Q: The target is a thioredoxin family protein from Gemmatimonadota.

Target sequence: MTNVITKARYYEGETFAEFIARPTIKNREMWVALTHRVAIPLEISARVEALHGQWHLLVLSEDWCGDSINIVPIVAKLTESVSNMDMRILERDQNLDIMDAHLTNGKSRSIPIVILVNPKFQECGWWGPRPRELQKWVVEKGMQLPKDERYKQIRTYYARDHGLTTMREIVEMLEECCVRGPALTAGAG

Starting minibinder: QELSPEEATALMLRALAEYEEAVENSSELSEEQIDKAFDFYMAAQQAYFEANGVDLEDEDDYYANQ

Predicted structure:
């Protein structure tokens, strides 16, 4: 297996502050507004703070992506709320080697993708492009709807969920990685 | 009358703030009042996309249609 995530590669990414401050960012007002509304429950940040070592979230995203604008701010606020985790953002279209190592259903270059890297800079899990229940709905029902209606339902989900399912799934991945260690082929996904 | 990009942006931000306030005060409001604020916010968000000539995309549609 080829390890495409190195410490050097991770730090080539932008911080969230750099990403959102880009002069050319698409949909800036909406990015800012959706970021402002994020609230991280104390119980969520406490679960992350309880873990040993410095953790890293490498996010593949683009500023035009509808799921990204609802997820990346959650990740950013989560990492800002704790002392033992940070994040960096790489654009998918400039990093296809990383993207193609993290294909949705083994075939789709879907974003956002959140890649968990442990304190030894070993990848141990990844998440995306959406909360599992939303992605299941998209695949089973949403793809049968007109595009505008599907996007309305997806935006509705994020607005009513308030990022809570995203936070829980990411923290669950982090906690599982901490117990089991880096992603190995010993029958674990 | 079509909204200017600036007007649509202001409308979207106000609708968002009103929805957030409705959720925060939900014990004092009916479900119908909260749903109305939500529907307004979704409509204002769509108007923002249209007036600013921008769209948010979902990669599933792009690759599924290839």

A: All structures and effects on binding here are computed, reflecting how a model judges the interface rather than any measurement.

Q: What happens with histidine in place of both Val54 and Leu56 in the binder's loop?

A: Val54 rests on target Asn27, and Leu56 on target Gly66. Affinity is expected to stay about the same, so the starting design remains the reference, the best so far and the base for further mutations. His54 finds no steady partner and His56 only grazes target Trp64, suggesting that the old contacts contribute little in this pose.

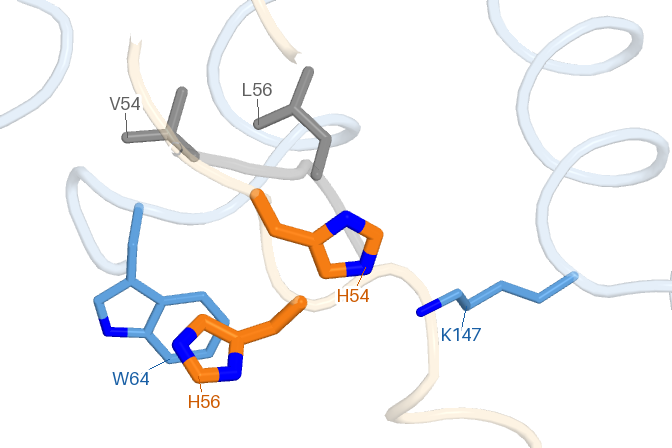
Histidines replacing binder Val54 and Leu56, with old side chains gray, new ones orange, and target Trp64 and Lys147 blue. Dashes in these pictures mark polar contacts in a single prediction; some don't hold up in repeat predictions, and the text doesn't count them.

Q: And tryptophan in place of Met12, with isoleucine in place of Leu56?

A: Met12, in the first helix, touches target Met30, and Leu56 meets target Gly66. Predicted affinity is essentially unchanged. Trp12 extends to target Ala33 and Leu34, and Ile56 keeps its predecessor's contact. Binder Asp35 loses its salt bridge to target Arg160, perhaps offsetting the added packing.

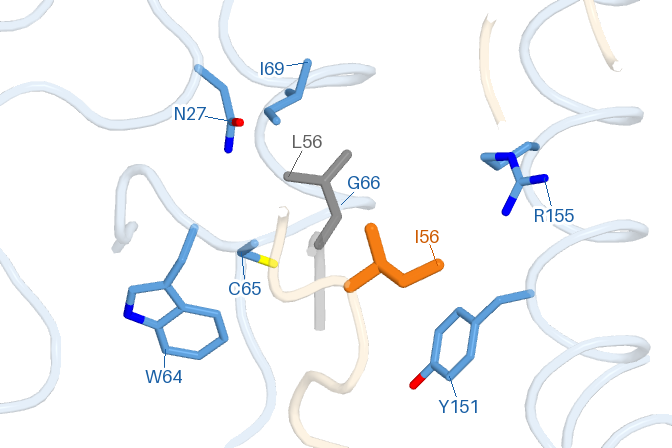
Isoleucine replacing binder Leu56, with target Asn27, Trp64 and Gly66.

Q: What about alanine in place of Leu16 and histidine in place of Glu57?

A: Leu16 lies against target Ala33 and Arg37, while Glu57 makes backbone hydrogen bonds to target Trp64 and Gly66. Expected affinity again holds level. His57 keeps those bonds, which need no particular side chain. Ala16 loses most of its contact, but binder Tyr19 and Tyr41 now reach target Arg37 and may compensate.

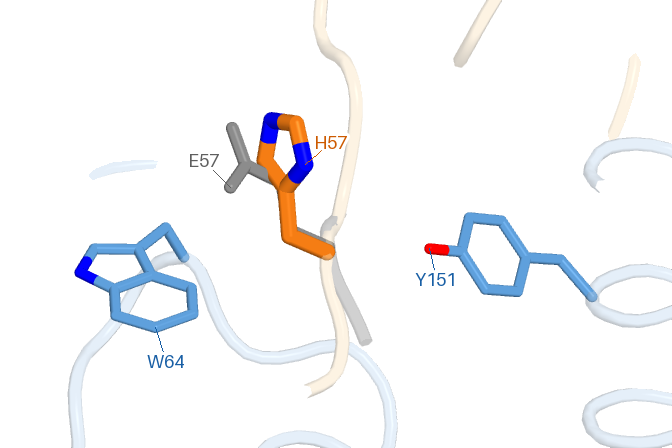
Histidine replacing binder Glu57, with target Trp64 and Tyr151.

Q: Glutamate in place of Tyr48, with phenylalanine in place of Glu57?

A: Tyr48, in the second helix, covers target Met30, and Glu57 pairs with the target's backbone. This design is expected to reduce affinity. It has no reliable placement, though putting a charge beside a nonpolar methionine is one plausible cost.

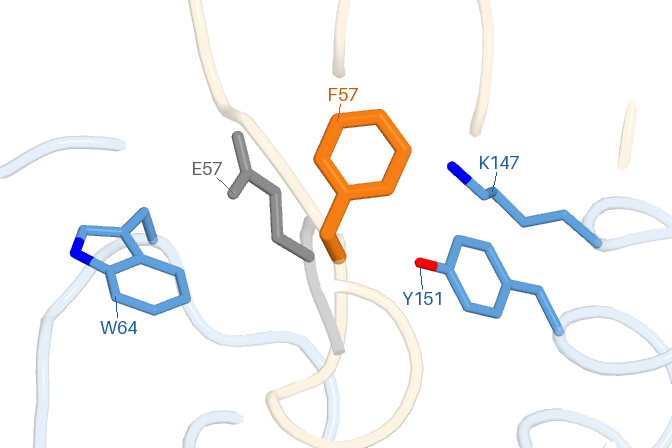
Phenylalanine replacing binder Glu57, with target Trp64, Lys147 and Tyr151.

Q: How does glutamine in place of Glu20 fare with tryptophan in place of Phe38?

A: Glu20 touches target Arg37, while Phe38, in the second helix, contacts target Thr156, Ala159 and Arg160. The pair is expected to enhance affinity and becomes the reference. The binder shifts: Gln20 keeps its partner, Trp38 lies against target Lys152 and Arg155, and binder Leu16 reaches target Leu34. A broad indole ring suits long, positive side chains, which may explain the gain, although neither mutation is isolated.

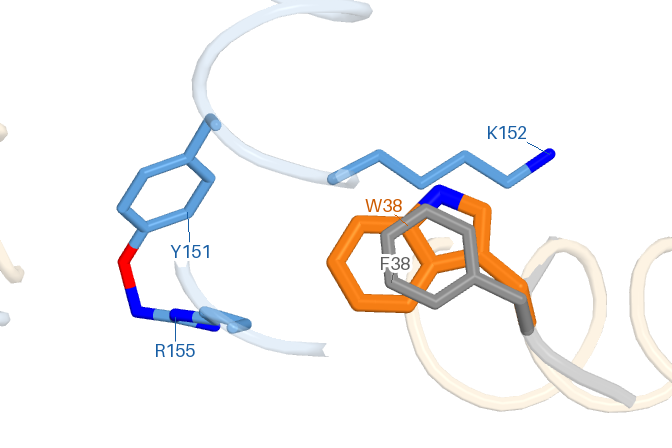
Tryptophan replacing binder Phe38, with target Tyr151, Lys152 and Arg155.

Q: What of isoleucine in place of Val54 and glutamate in place of Asp58?

A: Val54 now touches target Lys26, and Asp58 sits on target Tyr151, near the like charge of target Asp67. These mutations are expected to reduce affinity sharply. Ile54 adds target Asn27, and Glu58 forms a salt bridge to target Arg92. However, the binder moves and its Asp55 and Leu56 release Asn27, so the larger side chains may unseat the loop.

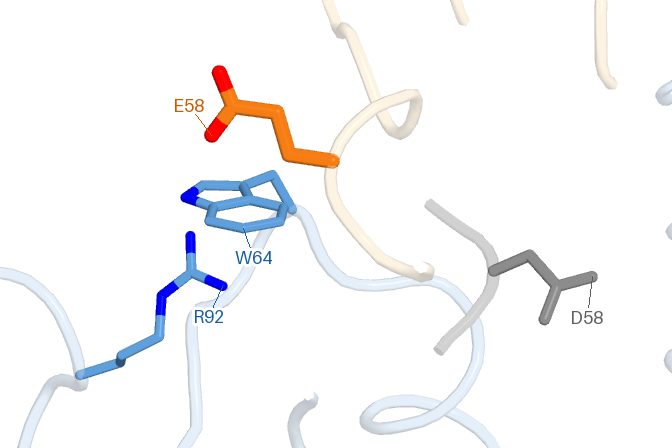
Glutamate replacing binder Asp58, with target Trp64 and Arg92.

Q: Arginine in place of Leu13, and glutamine in place of Tyr63?

A: Leu13 leans on target Glu29. Tyr63, in the third helix, touches target Ser108 and hydrogen-bonds to target Gln135. A large reduction in affinity is expected. Arginine might seem a match for Glu29, but the pose is too uncertain to explain the result.

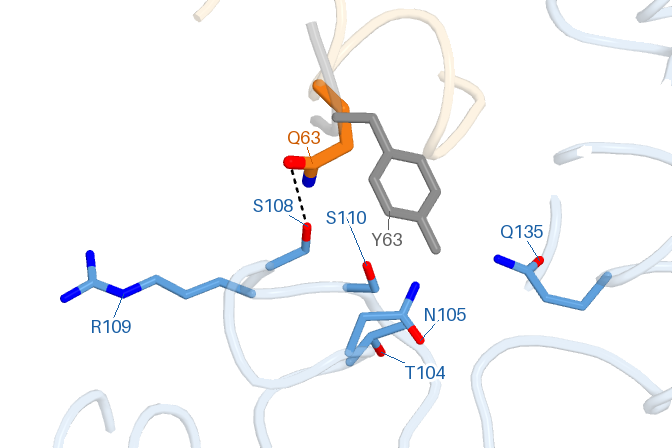
Glutamine replacing binder Tyr63, with target Ser108, Arg109 and Gln135.

Q: What follows from glycine in place of Leu56 and alanine in place of Glu57?

A: Leu56 now nestles among target Asn27, Met30, Trp64, Gly66 and Ile69, beside the backbone bonds of binder Glu57. The design is expected to reduce affinity greatly. The pose changes and neither new residue holds a contact, probably because glycine removes a hydrophobic anchor and loosens the loop.

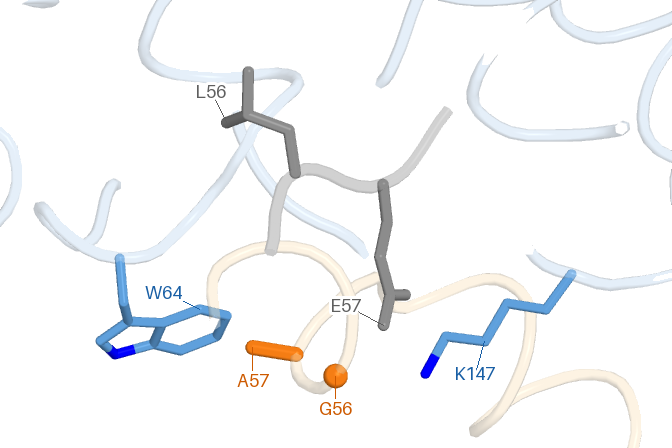
Glycine and alanine replacing binder Leu56 and Glu57, with target Trp64 and Lys147.

Q: And leucine in place of Met42, with arginine in place of Ala64?

A: These sit in the second and third helices, and neither touches the target consistently. The pair is expected to reduce affinity severely. No dependable pose emerges, and the contacts do not explain why.

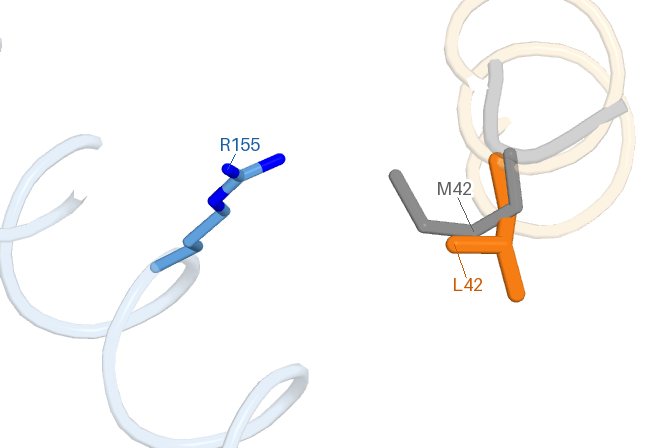
Leucine replacing binder Met42, with target Arg155.

Q: How about alanine in place of Leu16 and leucine in place of Gln20?

A: Leu16 contacts target Leu34, and Gln20 target Arg37. Expected affinity falls steeply. Leu20 still reaches the arginine, but Ala16 loses touch and the binder shifts, taking its Met12 off target Met30. Leu16 may matter more here than in the starting pose, where alanine is tolerated.

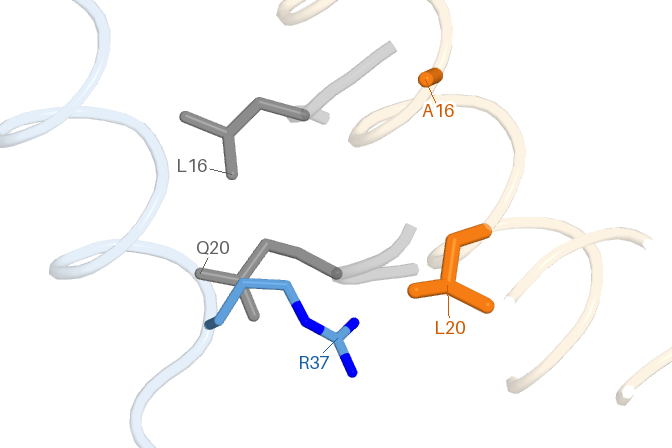
Alanine and leucine replacing binder Leu16 and Gln20, with target Arg37.

Q: Aspartate in place of Gln20, with alanine in place of Glu57?

A: Gln20 rests on target Arg37, and Glu57 bonds to the backbone of target Trp64 and Gly66. This combination is expected to reduce affinity. Ala57 preserves those bonds, and Asp20 forms salt bridges with target Arg37 and Arg155. Binder Glu24 loses its own bridge to Arg37, so the two acids may compete.

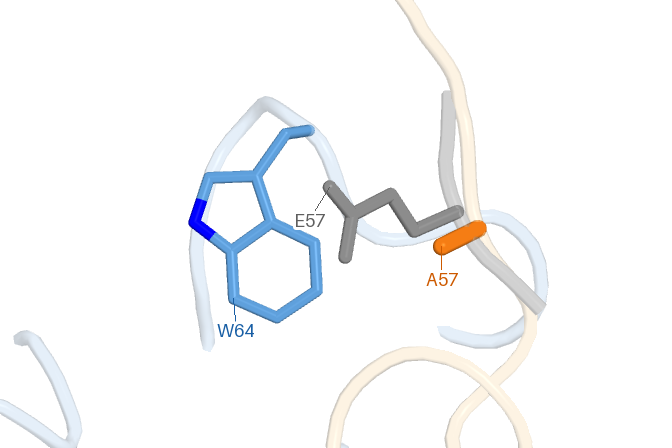
Alanine replacing binder Glu57, with target Trp64.

Q: What about serine in place of Gln45 and valine in place of Asp61?

A: Gln45, in the second helix, brushes target Met30 and Arg155, while Asp61, in the third, has no steady partner. A much lower affinity is expected, with no trustworthy pose. Such sparse contacts do not account for the loss.

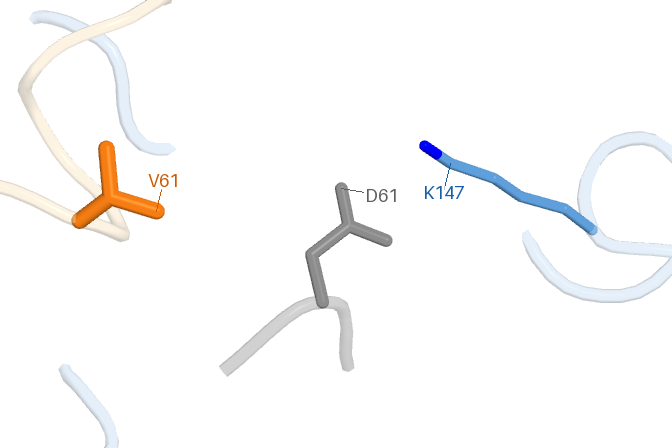
Valine replacing binder Asp61, with target Lys147.

Q: And aspartate in place of Leu13, with glycine in place of Tyr48?

A: Both originals contact target Glu29, and Tyr48 also covers target Asn27 and Met30. The mutations are expected to reduce affinity substantially. Placement is uncertain, but aspartate could repel Glu29, while glycine removes the ring and may weaken the helix.

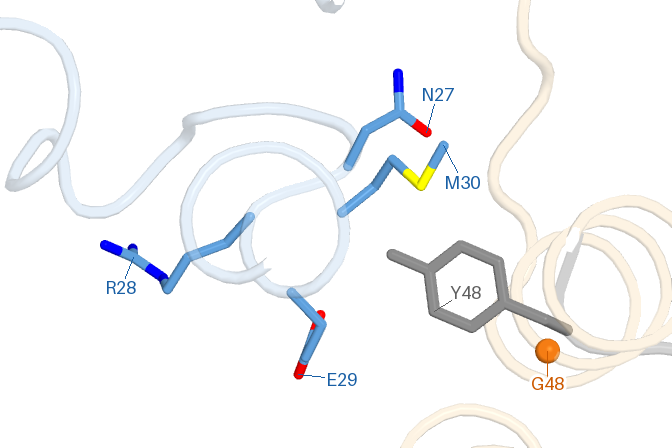
Glycine replacing binder Tyr48, with target Asn27, Glu29 and Met30.

Q: Valine in place of Asp60, and isoleucine in place of Tyr62?

A: In the third helix, Asp60 forms a salt bridge with target Arg150, and Tyr62 has no lasting contact. This design is expected to reduce affinity. Val60 meets target Met143 and Ile62 skims target Ser108, apparently a poor exchange for the charge pair.

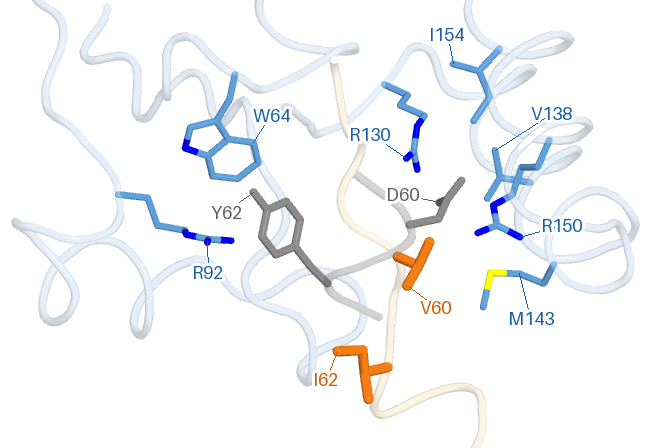
Valine and isoleucine replacing binder Asp60 and Tyr62, with target Arg130, Met143 and Arg150.

Q: What happens with tryptophan in place of Tyr19 and alanine in place of Glu59?

A: Tyr19, in the first helix, hydrogen-bonds to target Thr156. Glu59 lightly touches target Asp67, Ser110, Ile111 and Arg130. Together the mutations are expected to enhance affinity, giving a new reference. Trp19 spreads over target Arg155, Thr156 and Ala159, and a shift brings binder Trp38 and Met42 onto target Tyr151. Ala59 has no steady contact. Broader packing and less negative charge near Asp67 could both contribute.

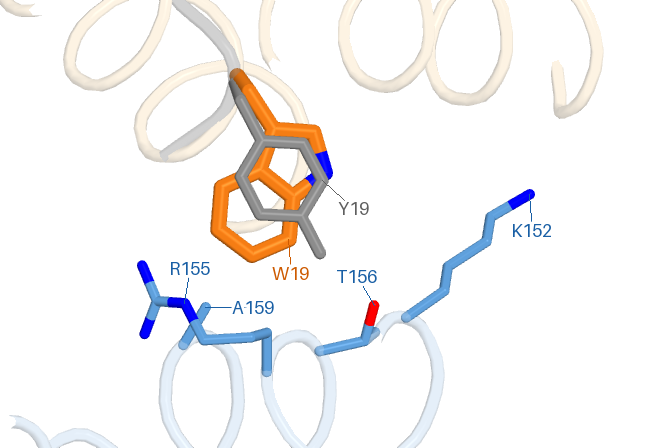
Tryptophan replacing binder Tyr19, with target Arg155, Thr156 and Ala159.

Q: Alanine in place of Glu57, with arginine in place of Ala64?

A: Neither original holds a target contact in this reference. The pair is expected to enhance affinity and is carried forward. Ala57 restores the backbone bonds to target Trp64 and Gly66, and binder Asp55 regains target Asn27, while Arg64 has no steady partner. Reseating the loop probably helps. Both mutations also appear in designs that fare worse, so context seems to matter.

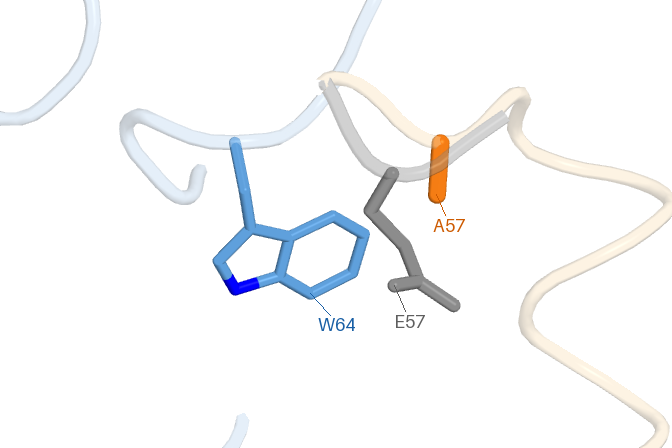
Alanine replacing binder Glu57, with target Trp64.

Q: How about glutamate in place of Phe49 and glycine in place of Leu56?

A: Phe49 grazes target Asn27 and Met30, and Leu56 fits against those two plus target Trp64 and Gly66. The changes are expected to reduce affinity. Glu49 has no lasting contact, Gly56 only faint ones, and binder Tyr48 leaves Met30, again suggesting that this patch needs nonpolar bulk.

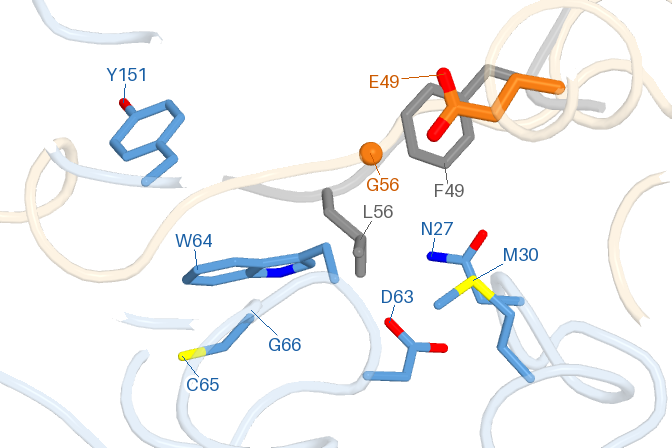
Glutamate and glycine replacing binder Phe49 and Leu56, with target Asn27, Met30 and Trp64.

Q: And glutamate in place of Asp58, with tyrosine in place of Gln66?

A: Asp58 makes a salt bridge to target Arg150, close to target Asp67, while the binder's terminal Gln66 has no regular partner. A reduction in affinity is expected. Glu58 holds no contact, Tyr66 only brushes target Ser108, Gln135 and Met143, and binder Val54 loses its packing. The longer acid may again disturb the loop.

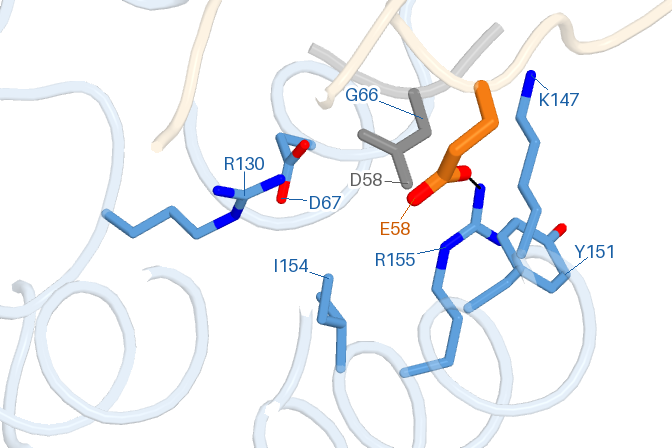
Glutamate replacing binder Asp58, with target Asp67, Lys147 and Tyr151.

Q: Which design is best overall?

A: The one carrying Trp19, Gln20, Trp38, Ala57, Ala59 and Arg64, which is expected to enhance affinity greatly over the start: QELSPEEATALMLRALAEWQEAVENSSELSEEQIDKAWDFYMAAQQAYFEANGVDLADADDYYRNQ

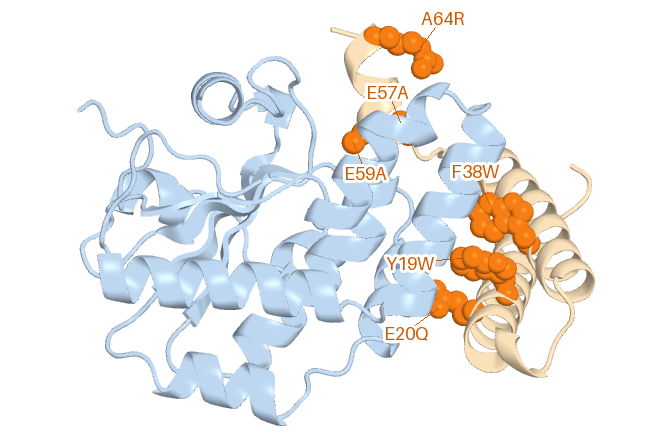
The whole final complex, target pale blue and binder pale orange, with side chains that differ from the start as orange spheres.

Q: What does this target want from a binder?

A: The predictions favor large aromatics at binder positions 19 and 38, against the target helix spanning Tyr151 to Ala159. Binder Met12, Leu13, Leu16 and Tyr48 supply bulk over target Glu29, Met30 and Leu34, while neutral Gln20 and acidic Glu24 share target Arg37.

In the binder's loop, they favor a hydrophobic residue at 56, a backbone at 57 that pairs with target Trp64 and Gly66, and a short acid at 58. That acid, with binder Asp60 and Asp61, complements target Arg130, Lys147 and Arg150.

They disfavor glycine at binder positions 48 or 56, charges at 13 or 48, leucine or aspartate at 20, and glutamate at 58. Because the mutations come in pairs, each of these single-position preferences remains an inference.